# Changing a nanobody against a helix-turn-helix protein

The target was a helix-turn-helix domain-containing protein from Gammaproteobacteria.

Target sequence: MNVRESSLIAYDTLKTADLGRQEKQVLAGVALLIRTGQHTDGWVSRRQIAQLTGLETSTVAARTNSLIAAHRLVESEELTPCPVTGRNVHKVGLPASGGRAAA

Starting nanobody, numbered sequentially along the chain: QVQLQESGGGLVQPGGSLRLSCIASGRTDSILVLGWFRQVPGKERTFVSGIFWVNDFTYYVNSVKGRFTISRDRAKNTVYLQMNSLKPEDTAVYYCAALYDVSAGFYWGQGTQVTVSS

Predicted starting complex, target first:
Amino acid sequence: MNVRESSLIAYDTLKTADLGRQEKQVLAGVALLIRTGQHTDGWVSRRQIAQLTGLETSTVAARTNSLIAAHRLVESEELTPCPVTGRNVHKVGLPASGGRAAA
Amino acid sequence: QVQLQESGGGLVQPGGSLRLSCIASGRTDSILVLGWFRQVPGKERTFVSGIFWVNDFTYYVNSVKGRFTISRDRAKNTVYLQMNSLKPEDTAVYYCAALYDVSAGFYWGQGTQVTVSS
Repeated sequence: MNVRESSLIAYDTLKTADLGRQEKQVLAGVALLIRTGQHTDGWVSRRQIAQLTGLETSTVAARTNSLIAAHRLVESEELTPCPVTGRNVHKVGLPASGGRAAA
Repeated sequence: QVQLQESGGGLVQPGGSLRLSCIASGRTDSILVLGWFRQVPGKERTFVSGIFWVNDFTYYVNSVKGRFTISRDRAKNTVYLQMNSLKPEDTAVYYCAALYDVSAGFYWGQGTQVTVSS
């Protein structure tokens, strides 16, 4: 690890330090789902997050709402099938890189 | 702020076992997820398994589920990947990876080679 990388890691750590414990888990879950290919155009369902993180579905719902309000997640305009339940749902994604709605 | 050092790779026959270790040092209290990726030459690194730092919940890709086990030793600040029933398709460089910030991606160790060959 060089000095510049150490500074970037410290900066990133401070950015996530503002978040509650469960909010961090939800964000980590979204990033992991995207990185592992378990997404559609950057969109993931709340049920996928719950399965990956071990959090209760109601907890994921509340934390995603908080993160959307804080502009740390975006919610899709489209309803698309959840890969866990098969039901059409609004999905969530990370801002700017994977949170765009499909046209 | 975190330093990751993998060990435990090697050459084994199909059906064999290996145990990978990843020692984390530095500021480990801010880690969100610590886990393992693997990479074959010419391909992207792919996720294998991870452990959520706050609640120790574990996750595995389907291709290793039931064969690989991730665990944590809090006293040694070490994460392990126990790999059983190894197959030739498990041959890869295995990287320990830490997630601090969802937008920055993963922080990586140096990698350890695992080769499963007759």

Every structure and effect on binding described here came from computation, not experiment.

## Round 1

The binder's CDR3 loop received arginine in place of Leu99, which lay against target Ala28, and lysine in place of Tyr107, which had no steady contact. The predicted outcome was a large loss of affinity. No reliable pose emerged, perhaps because a charge was poorly accommodated beside the nonpolar Ala28.

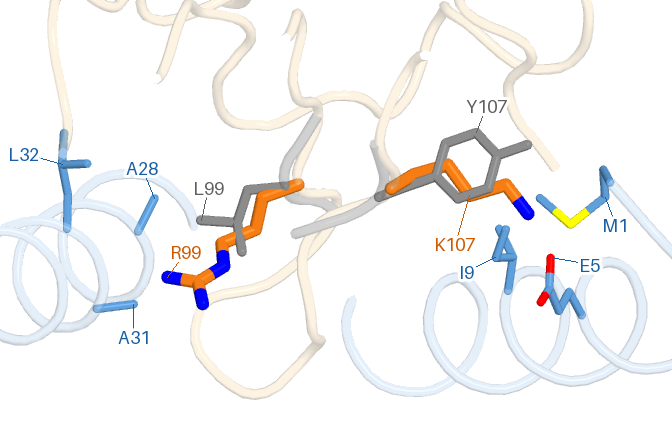
Arg99 and Lys107 overlaid on the reference pose near target Ala28 and Glu5, with old side chains gray, new ones orange and target residues blue. These views use one predicted model apiece and draw its polar contacts as dashes; a bond that most other predictions lack is treated as absent in the text.

## Round 2

CDR3 took methionine in place of Leu99 and tyrosine in place of Asp101, which touched target Thr16 and the like-charged Asp12. The swap was predicted to leave an equally good binder, so neither change was kept. Met99 reached target Ala28, Ala31 and Leu32, and Tyr101 made a backbone hydrogen bond to Asp12. Position 99 apparently tolerated another long hydrophobic chain, while removing the like charge brought no evident gain.

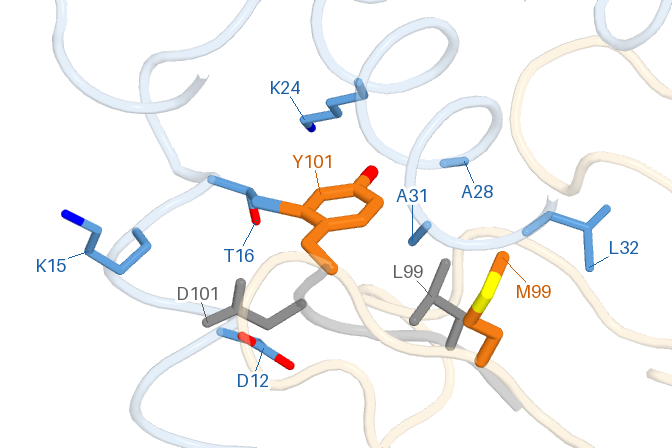
Met99 and Tyr101 near target Ala28, Ala31, Leu32 and Asp12.

## Round 3

The changes were valine in place of Leu32 in CDR1, which touched target Lys24 and Ala28, and threonine in place of Leu99. This form gripped the target less tightly in the prediction. Its pose was uncertain; the shorter, branched side chains may have failed to reach the helix.

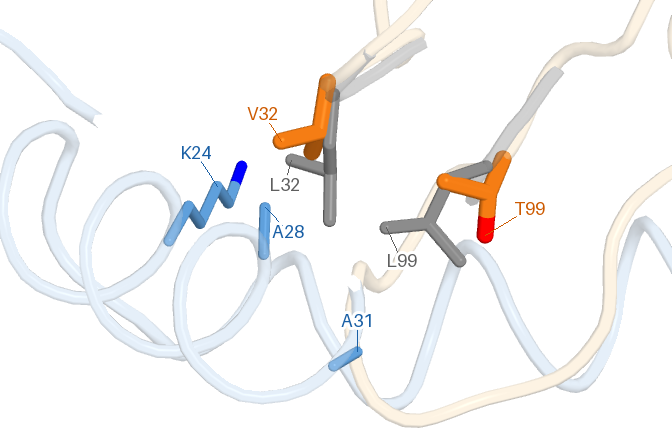
Val32 and Thr99 overlaid on the reference pose near target Lys24, Ala28 and Ala31.

## Round 4

Glycine went in place of Ser30 in CDR1, and tryptophan in place of Tyr100 in CDR3. Both old residues grazed target Thr13, and Tyr100 also Thr16. Afterward, the binder was expected to bind as before, and the reference stayed. Neither new residue made steady contact, suggesting peripheral positions.

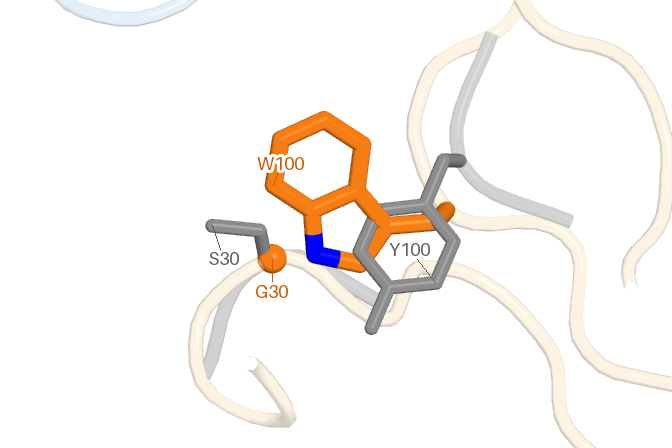
Gly30 and Trp100, with the old binder overlaid on the new pose.

## Round 5

CDR3 received leucine in place of Ala104, which brushed target Asp12, and tryptophan in place of Phe106, which rested on target Arg35. Carrying both, the binder was improved in predicted binding and became the reference. In a shifted pose, Leu104 took over target Leu27 from binder Val102 and also met target Leu94, while Trp106 covered target Leu32 and Arg35. The larger side chains probably buried more nonpolar surface, though their shares could not be separated.

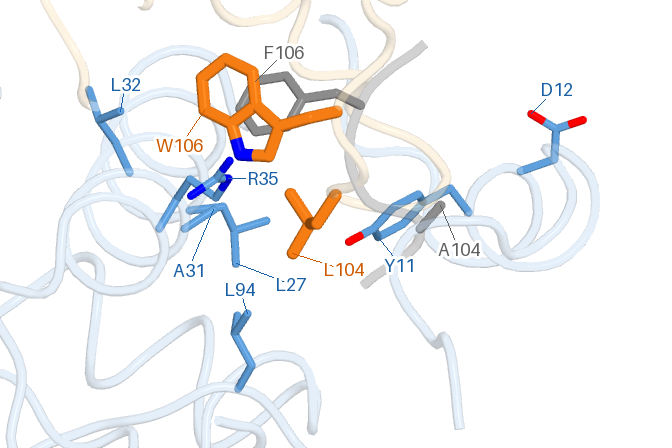
Leu104 and Trp106 among target Leu27, Leu32, Arg35 and Leu94.

## Round 6

Isoleucine was put in place of Phe57 in CDR2, which lay on target Thr53 and Gly54, and valine in place of Leu104, beside target Leu27 and Leu94. The prediction was a loss of affinity. The pose moved, Ile57 only skimmed the target, and Val104 lost both leucines. Reduced reach was a plausible cause.

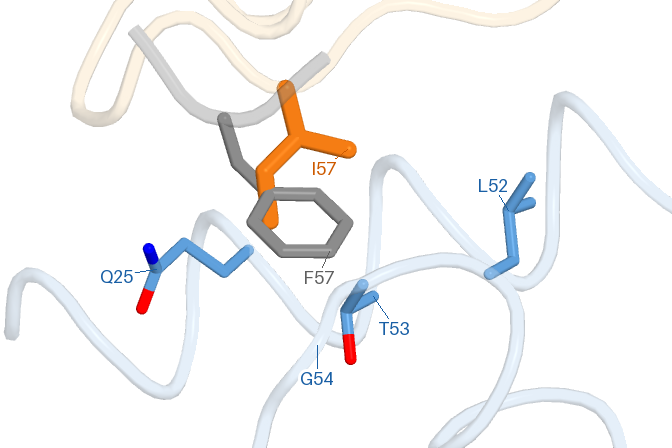
Ile57 near target Leu52, Thr53 and Gly54.

## Round 7

The binder took proline in place of Val33 in CDR1, which grazed target Ala28, and asparagine in place of Leu99, which touched target Ala28 and Ala31. The swap left a much weaker predicted binder. No dependable pose was found. Proline may have distorted the backbone, and the polar asparagine seemed ill suited to a patch of methyl groups.

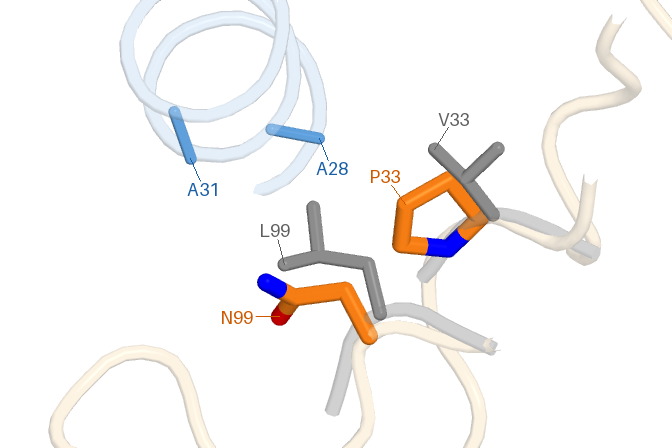
Pro33 and Asn99 overlaid on the reference pose near target Ala28 and Ala31.

## Round 8

CDR2 took isoleucine in place of Phe52, which touched target Gln25, Ala28, Leu52 and Thr53, and arginine in place of Phe57, on target Thr53 and Gly54. CDR3 took phenylalanine in place of Leu99, on target Ala28 and Ala31, and asparagine in place of Ser103, which lacked steady contact. This form was predicted to grip far more tightly and became the reference.

The pose shifted, bringing binder Ile52 and Val33 onto target Ala28 and Leu32, and Phe99 onto target Ala31 and Leu94. Arg57 hydrogen-bonded to the backbone of target Leu52, while Asn103 stayed clear. A closer hydrophobic fit with a polar anchor at its edge could explain the gain, but no single change could be credited.

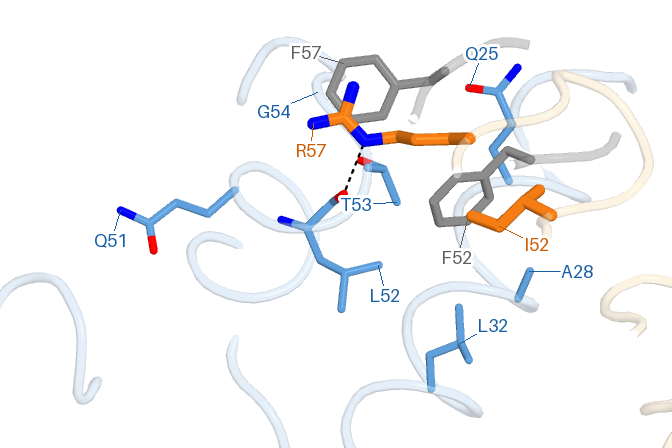
Ile52 and Arg57 near target Ala28, Leu32, Leu52 and Thr53.

## Round 9

CDR1 received phenylalanine in place of Leu32, which touched target Lys24 and Leu27. CDR2 received histidine in place of Ile52, on target Ala28 and Leu32; isoleucine in place of Val54, on target Arg21 and Gln25; and phenylalanine in place of Tyr59, on target Leu32 and Leu52. Afterward, the binder was expected to bind far more loosely.

In an altered pose, Phe32 moved to target Gln25, Ala28 and Leu32, His52 made only glancing contact, and Ile54 lost its hold. Phe59 lacked the hydroxyl that had probably bonded to the backbone of target Leu52. The added bulk may have displaced the loops.

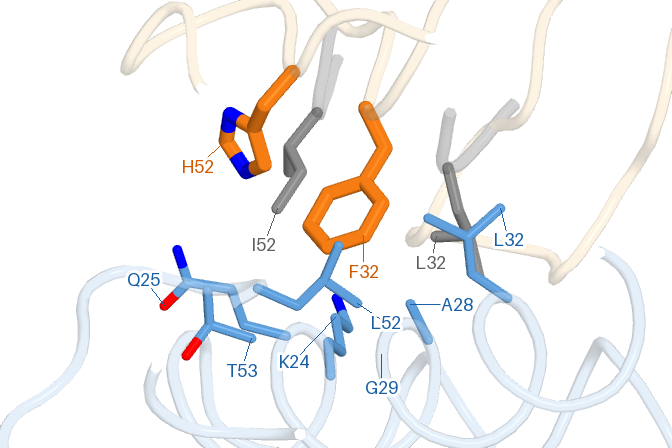
Phe32 and His52 near target Gln25, Ala28, Leu32 and Leu52.

## Round 10

CDR2 took asparagine in place of Val54, which lay against target Arg21 and Gln25, and threonine in place of Arg57, which bonded to the backbone of target Leu52. Carrying these, the binder was severely impaired in predicted binding. Asn54 hydrogen-bonded to the Arg21 backbone but lost valine's packing, and Thr57, probably too short, made no steady contact.

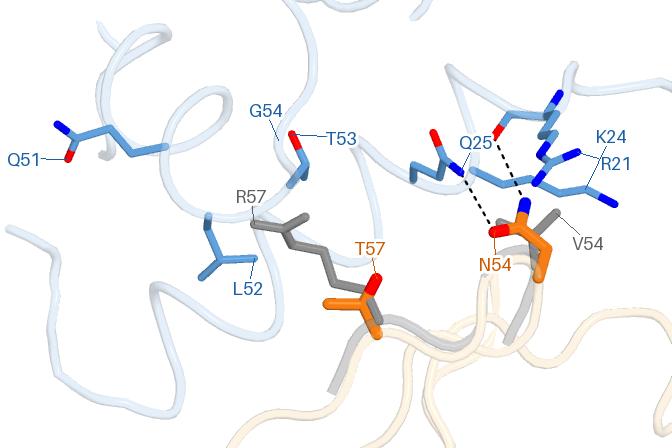
Asn54 and Thr57 near target Arg21, Gln25, Leu52 and Thr53.

## Round 11

Aspartate went in place of Asn55 in CDR2, beside target Gln25, and glutamine in place of Asp101 in CDR3, beside target Leu19. The predicted outcome was a gain of affinity, making this the reference. Asp55 hydrogen-bonded to Gln25, Gln101 stayed on Leu19, and binder Arg27 formed a salt bridge with target Asp12, although Arg57 lost its bond to target Leu52. The new polar contacts may have helped together.

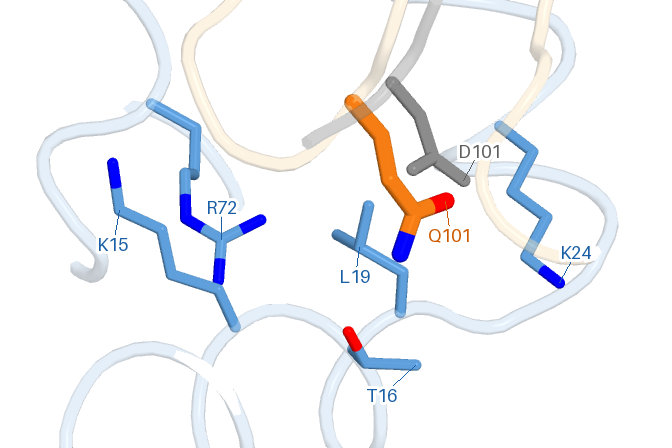
Gln101 near target Lys15, Leu19 and Arg72.

## Round 12

The changes were alanine in place of binder Leu32, which covered target Lys24, Leu27 and Ala28, and arginine in place of Gln101, on target Leu19. The swap was computed to leave a far weaker binder. No trustworthy pose remained. Alanine may have left a gap, and arginine may have been repelled by nearby target Lys15 and Lys24.

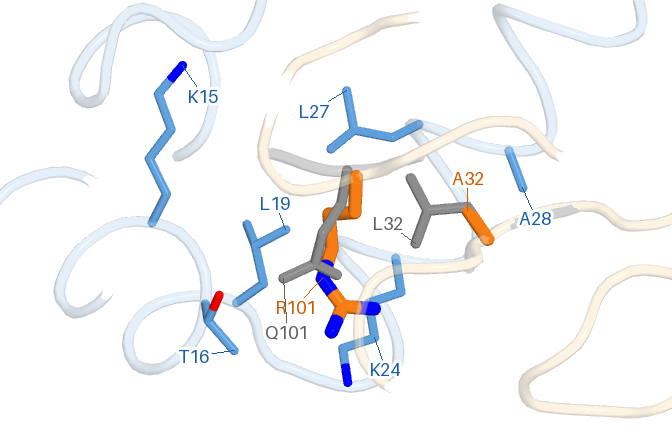
Ala32 and Arg101 overlaid on the reference pose near target Lys15, Leu19, Lys24 and Leu27.

## Round 13

CDR2 received serine in place of Asp55, bonded to target Gln25, and lysine in place of Arg57, now bonded to the backbone of target Thr53. This form gripped about as tightly in the prediction and was not kept. Both hydrogen bonds and the Arg27 salt bridge disappeared, but Lys57 still lay on Thr53 and binder Gln101 gained a backbone hydrogen bond to target Arg72. Individual polar contacts seemed replaceable.

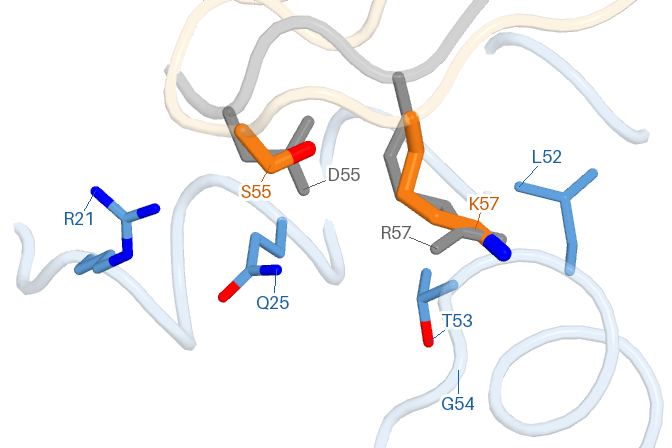
Ser55 and Lys57 near target Gln25 and Thr53.

## Round 14

CDR2 took phenylalanine in place of Ile52, on target Ala28 and Leu32. CDR3 took serine in place of Gln101, on target Leu19; alanine in place of Leu104, on target Leu27, Arg72 and Pro95; and phenylalanine in place of Trp106, on target Ala31 and Arg35. Afterward, the binder was expected to bind more loosely.

The pose shifted. Phe52 spread onto target Gly29 and Leu52, and Ser101 hydrogen-bonded to target Asp12 and Arg72, but Ala104 lost contact and Phe106 kept only Arg35. The new contacts apparently did not offset the lost CDR3 packing.

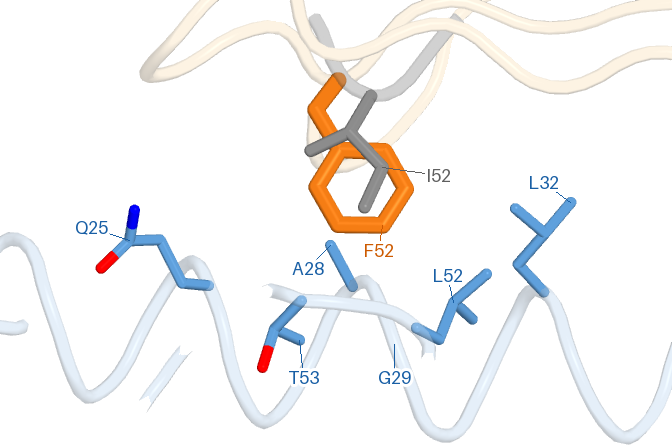
Phe52 near target Ala28, Gly29, Leu32 and Leu52.

## Round 15

Valine went in place of Trp53 in CDR2, which had no steady contact, and aspartate in place of Gln101, on target Leu19. Carrying both, the binder was essentially unchanged in predicted binding, and the reference stayed. Val53 remained clear of the target, while Asp101 kept Leu19 and made a backbone hydrogen bond to target Arg72. The Arg27 salt bridge again proved dispensable.

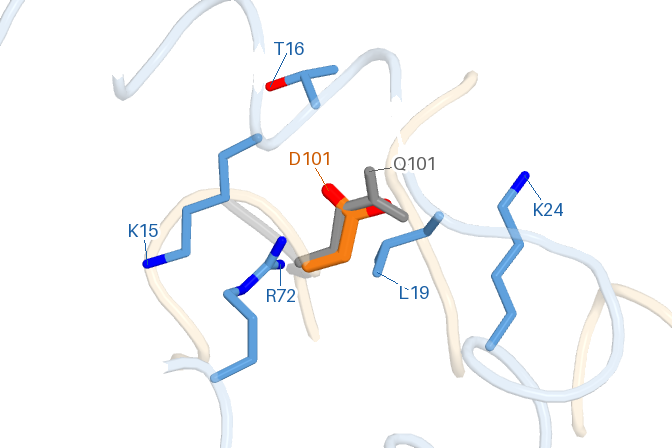
Asp101 near target Leu19 and Arg72.

## Round 16

CDR2 received asparagine in place of Val54, on target Arg21 and Gln25, and leucine in place of Tyr59, which touched target Leu32 and bonded to the backbone of target Leu52. The prediction was a loss of affinity. Asn54 merely brushed target Arg21 and Lys24, and Leu59 kept only its packing on Leu52. Since Arg57 was retained, the loss pointed to position 54, position 59 or both.

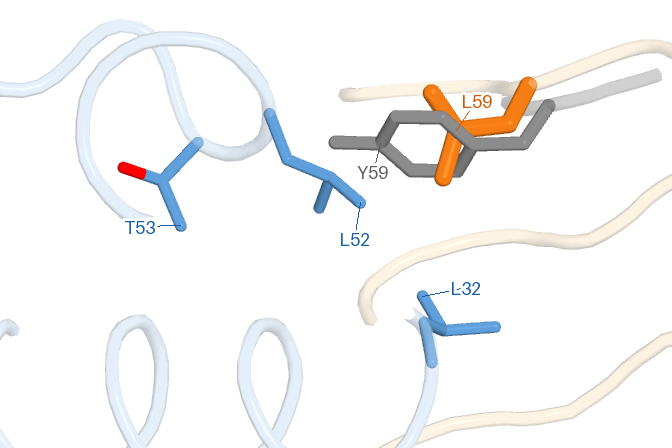
Leu59 near target Leu32, Leu52 and Thr53.

## Round 17

The binder took arginine in place of Val33, which lay on target Ala28 and Leu32, and alanine in place of Leu104, on target Leu27, Arg72 and Pro95. The swap left a far weaker predicted binder. Its pose could not be established, plausibly because a large charged group crowded one hydrophobic contact while alanine emptied another.

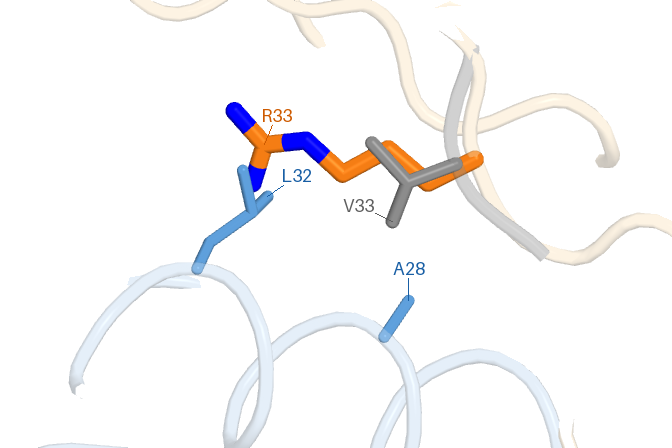
Arg33 overlaid on the reference pose near target Ala28 and Leu32.

## Round 18

Phenylalanine went in place of binder Leu32, on target Lys24, Leu27 and Ala28, and leucine in place of Phe99, on target Ala31 and Leu94. This form was predicted to grip much less tightly. No reliable pose emerged. Leucine had served at position 99 earlier, which cast suspicion on the ring at position 32 without isolating it.

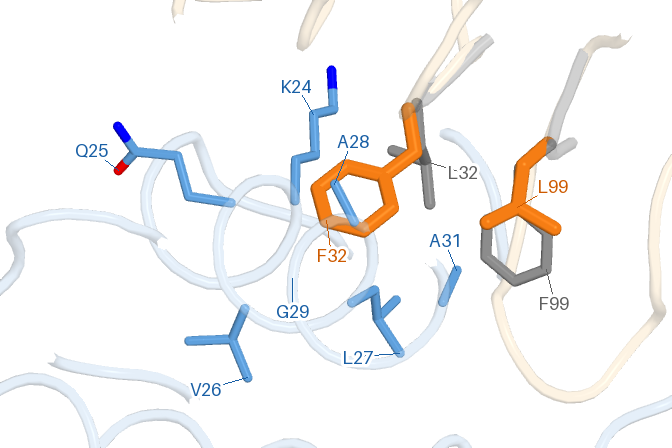
Phe32 and Leu99 overlaid on the reference pose near target Lys24, Leu27, Ala28 and Ala31.

## Round 19

The changes were phenylalanine in place of Val33, on target Ala28 and Leu32; threonine in place of Arg57, on target Thr53; asparagine in place of Tyr59, on target Leu32 and Leu52; and tyrosine in place of Leu104, on target Leu27, Arg72 and Pro95. Afterward, the binder was expected to bind more loosely.

Phe33 lost Ala28, and neither Thr57 nor Asn59 kept its predecessor's hydrogen bond. Tyr104 bonded to the Arg72 backbone but left Leu27. Several small misfits probably added up.

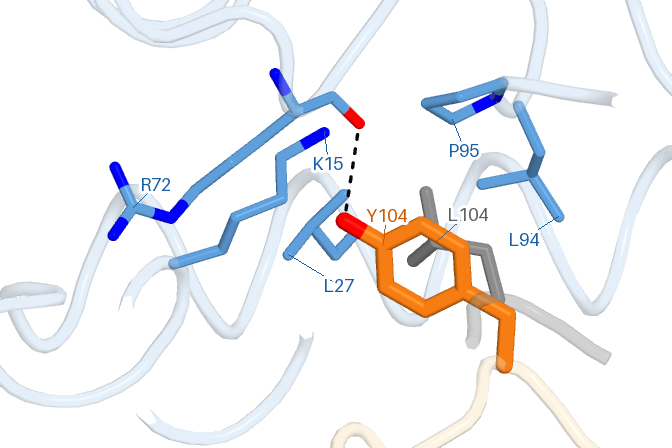
Tyr104 near target Leu27, Arg72, Leu94 and Pro95.

## What the predictions favored

The best design came from round 11 and combined the changes of rounds 5, 8 and 11. It had a confidently modelled interface and far stronger predicted binding than the start.

Final sequence: QVQLQESGGGLVQPGGSLRLSCIASGRTDSILVLGWFRQVPGKERTFVSGIIWVDDRTYYVNSVKGRFTISRDRAKNTVYLQMNSLKPEDTAVYYCAAFYQVNLGWYWGQGTQVTVSS

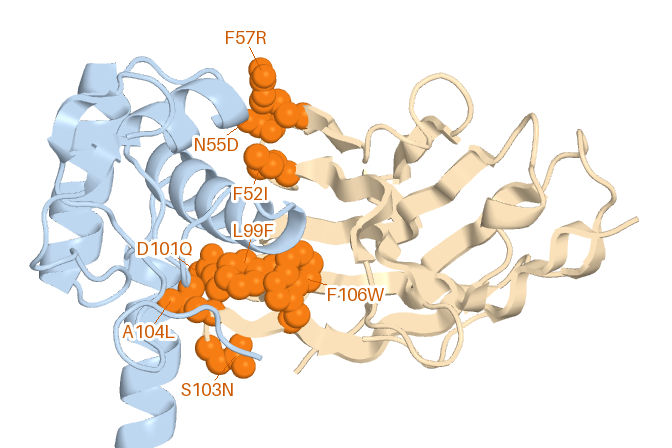
The final complex, with the target pale blue, the binder pale orange and changed side chains as orange spheres.

The predictions favored close hydrophobic coverage of the target helix bearing Leu27, Ala28, Ala31 and Leu32. On the binder, this meant aliphatic Leu32, Val33 and Ile52, a large nonpolar residue such as Phe99, Leu104 reaching target Leu27 and Pro95, and Trp106 against target Ala31 and Arg35. Framework Phe37 and Phe47 completed the cover.

At the edge, they favored binder Val54 against target Arg21 and Gln25, Tyr59 bonding to the backbone of target Leu52, and a long basic residue at position 57 beside target Thr53. Binder positions 30, 53, 55 and 100 tolerated the alternatives tried, and position 101 accepted several.

Because changes always came in groups, each preference remained an inference. The predictions argued against charged or polar residues at binder position 99, proline or bulky residues at position 33, a short side chain at position 57, and smaller or aromatic replacements for the leucines at positions 32 and 104.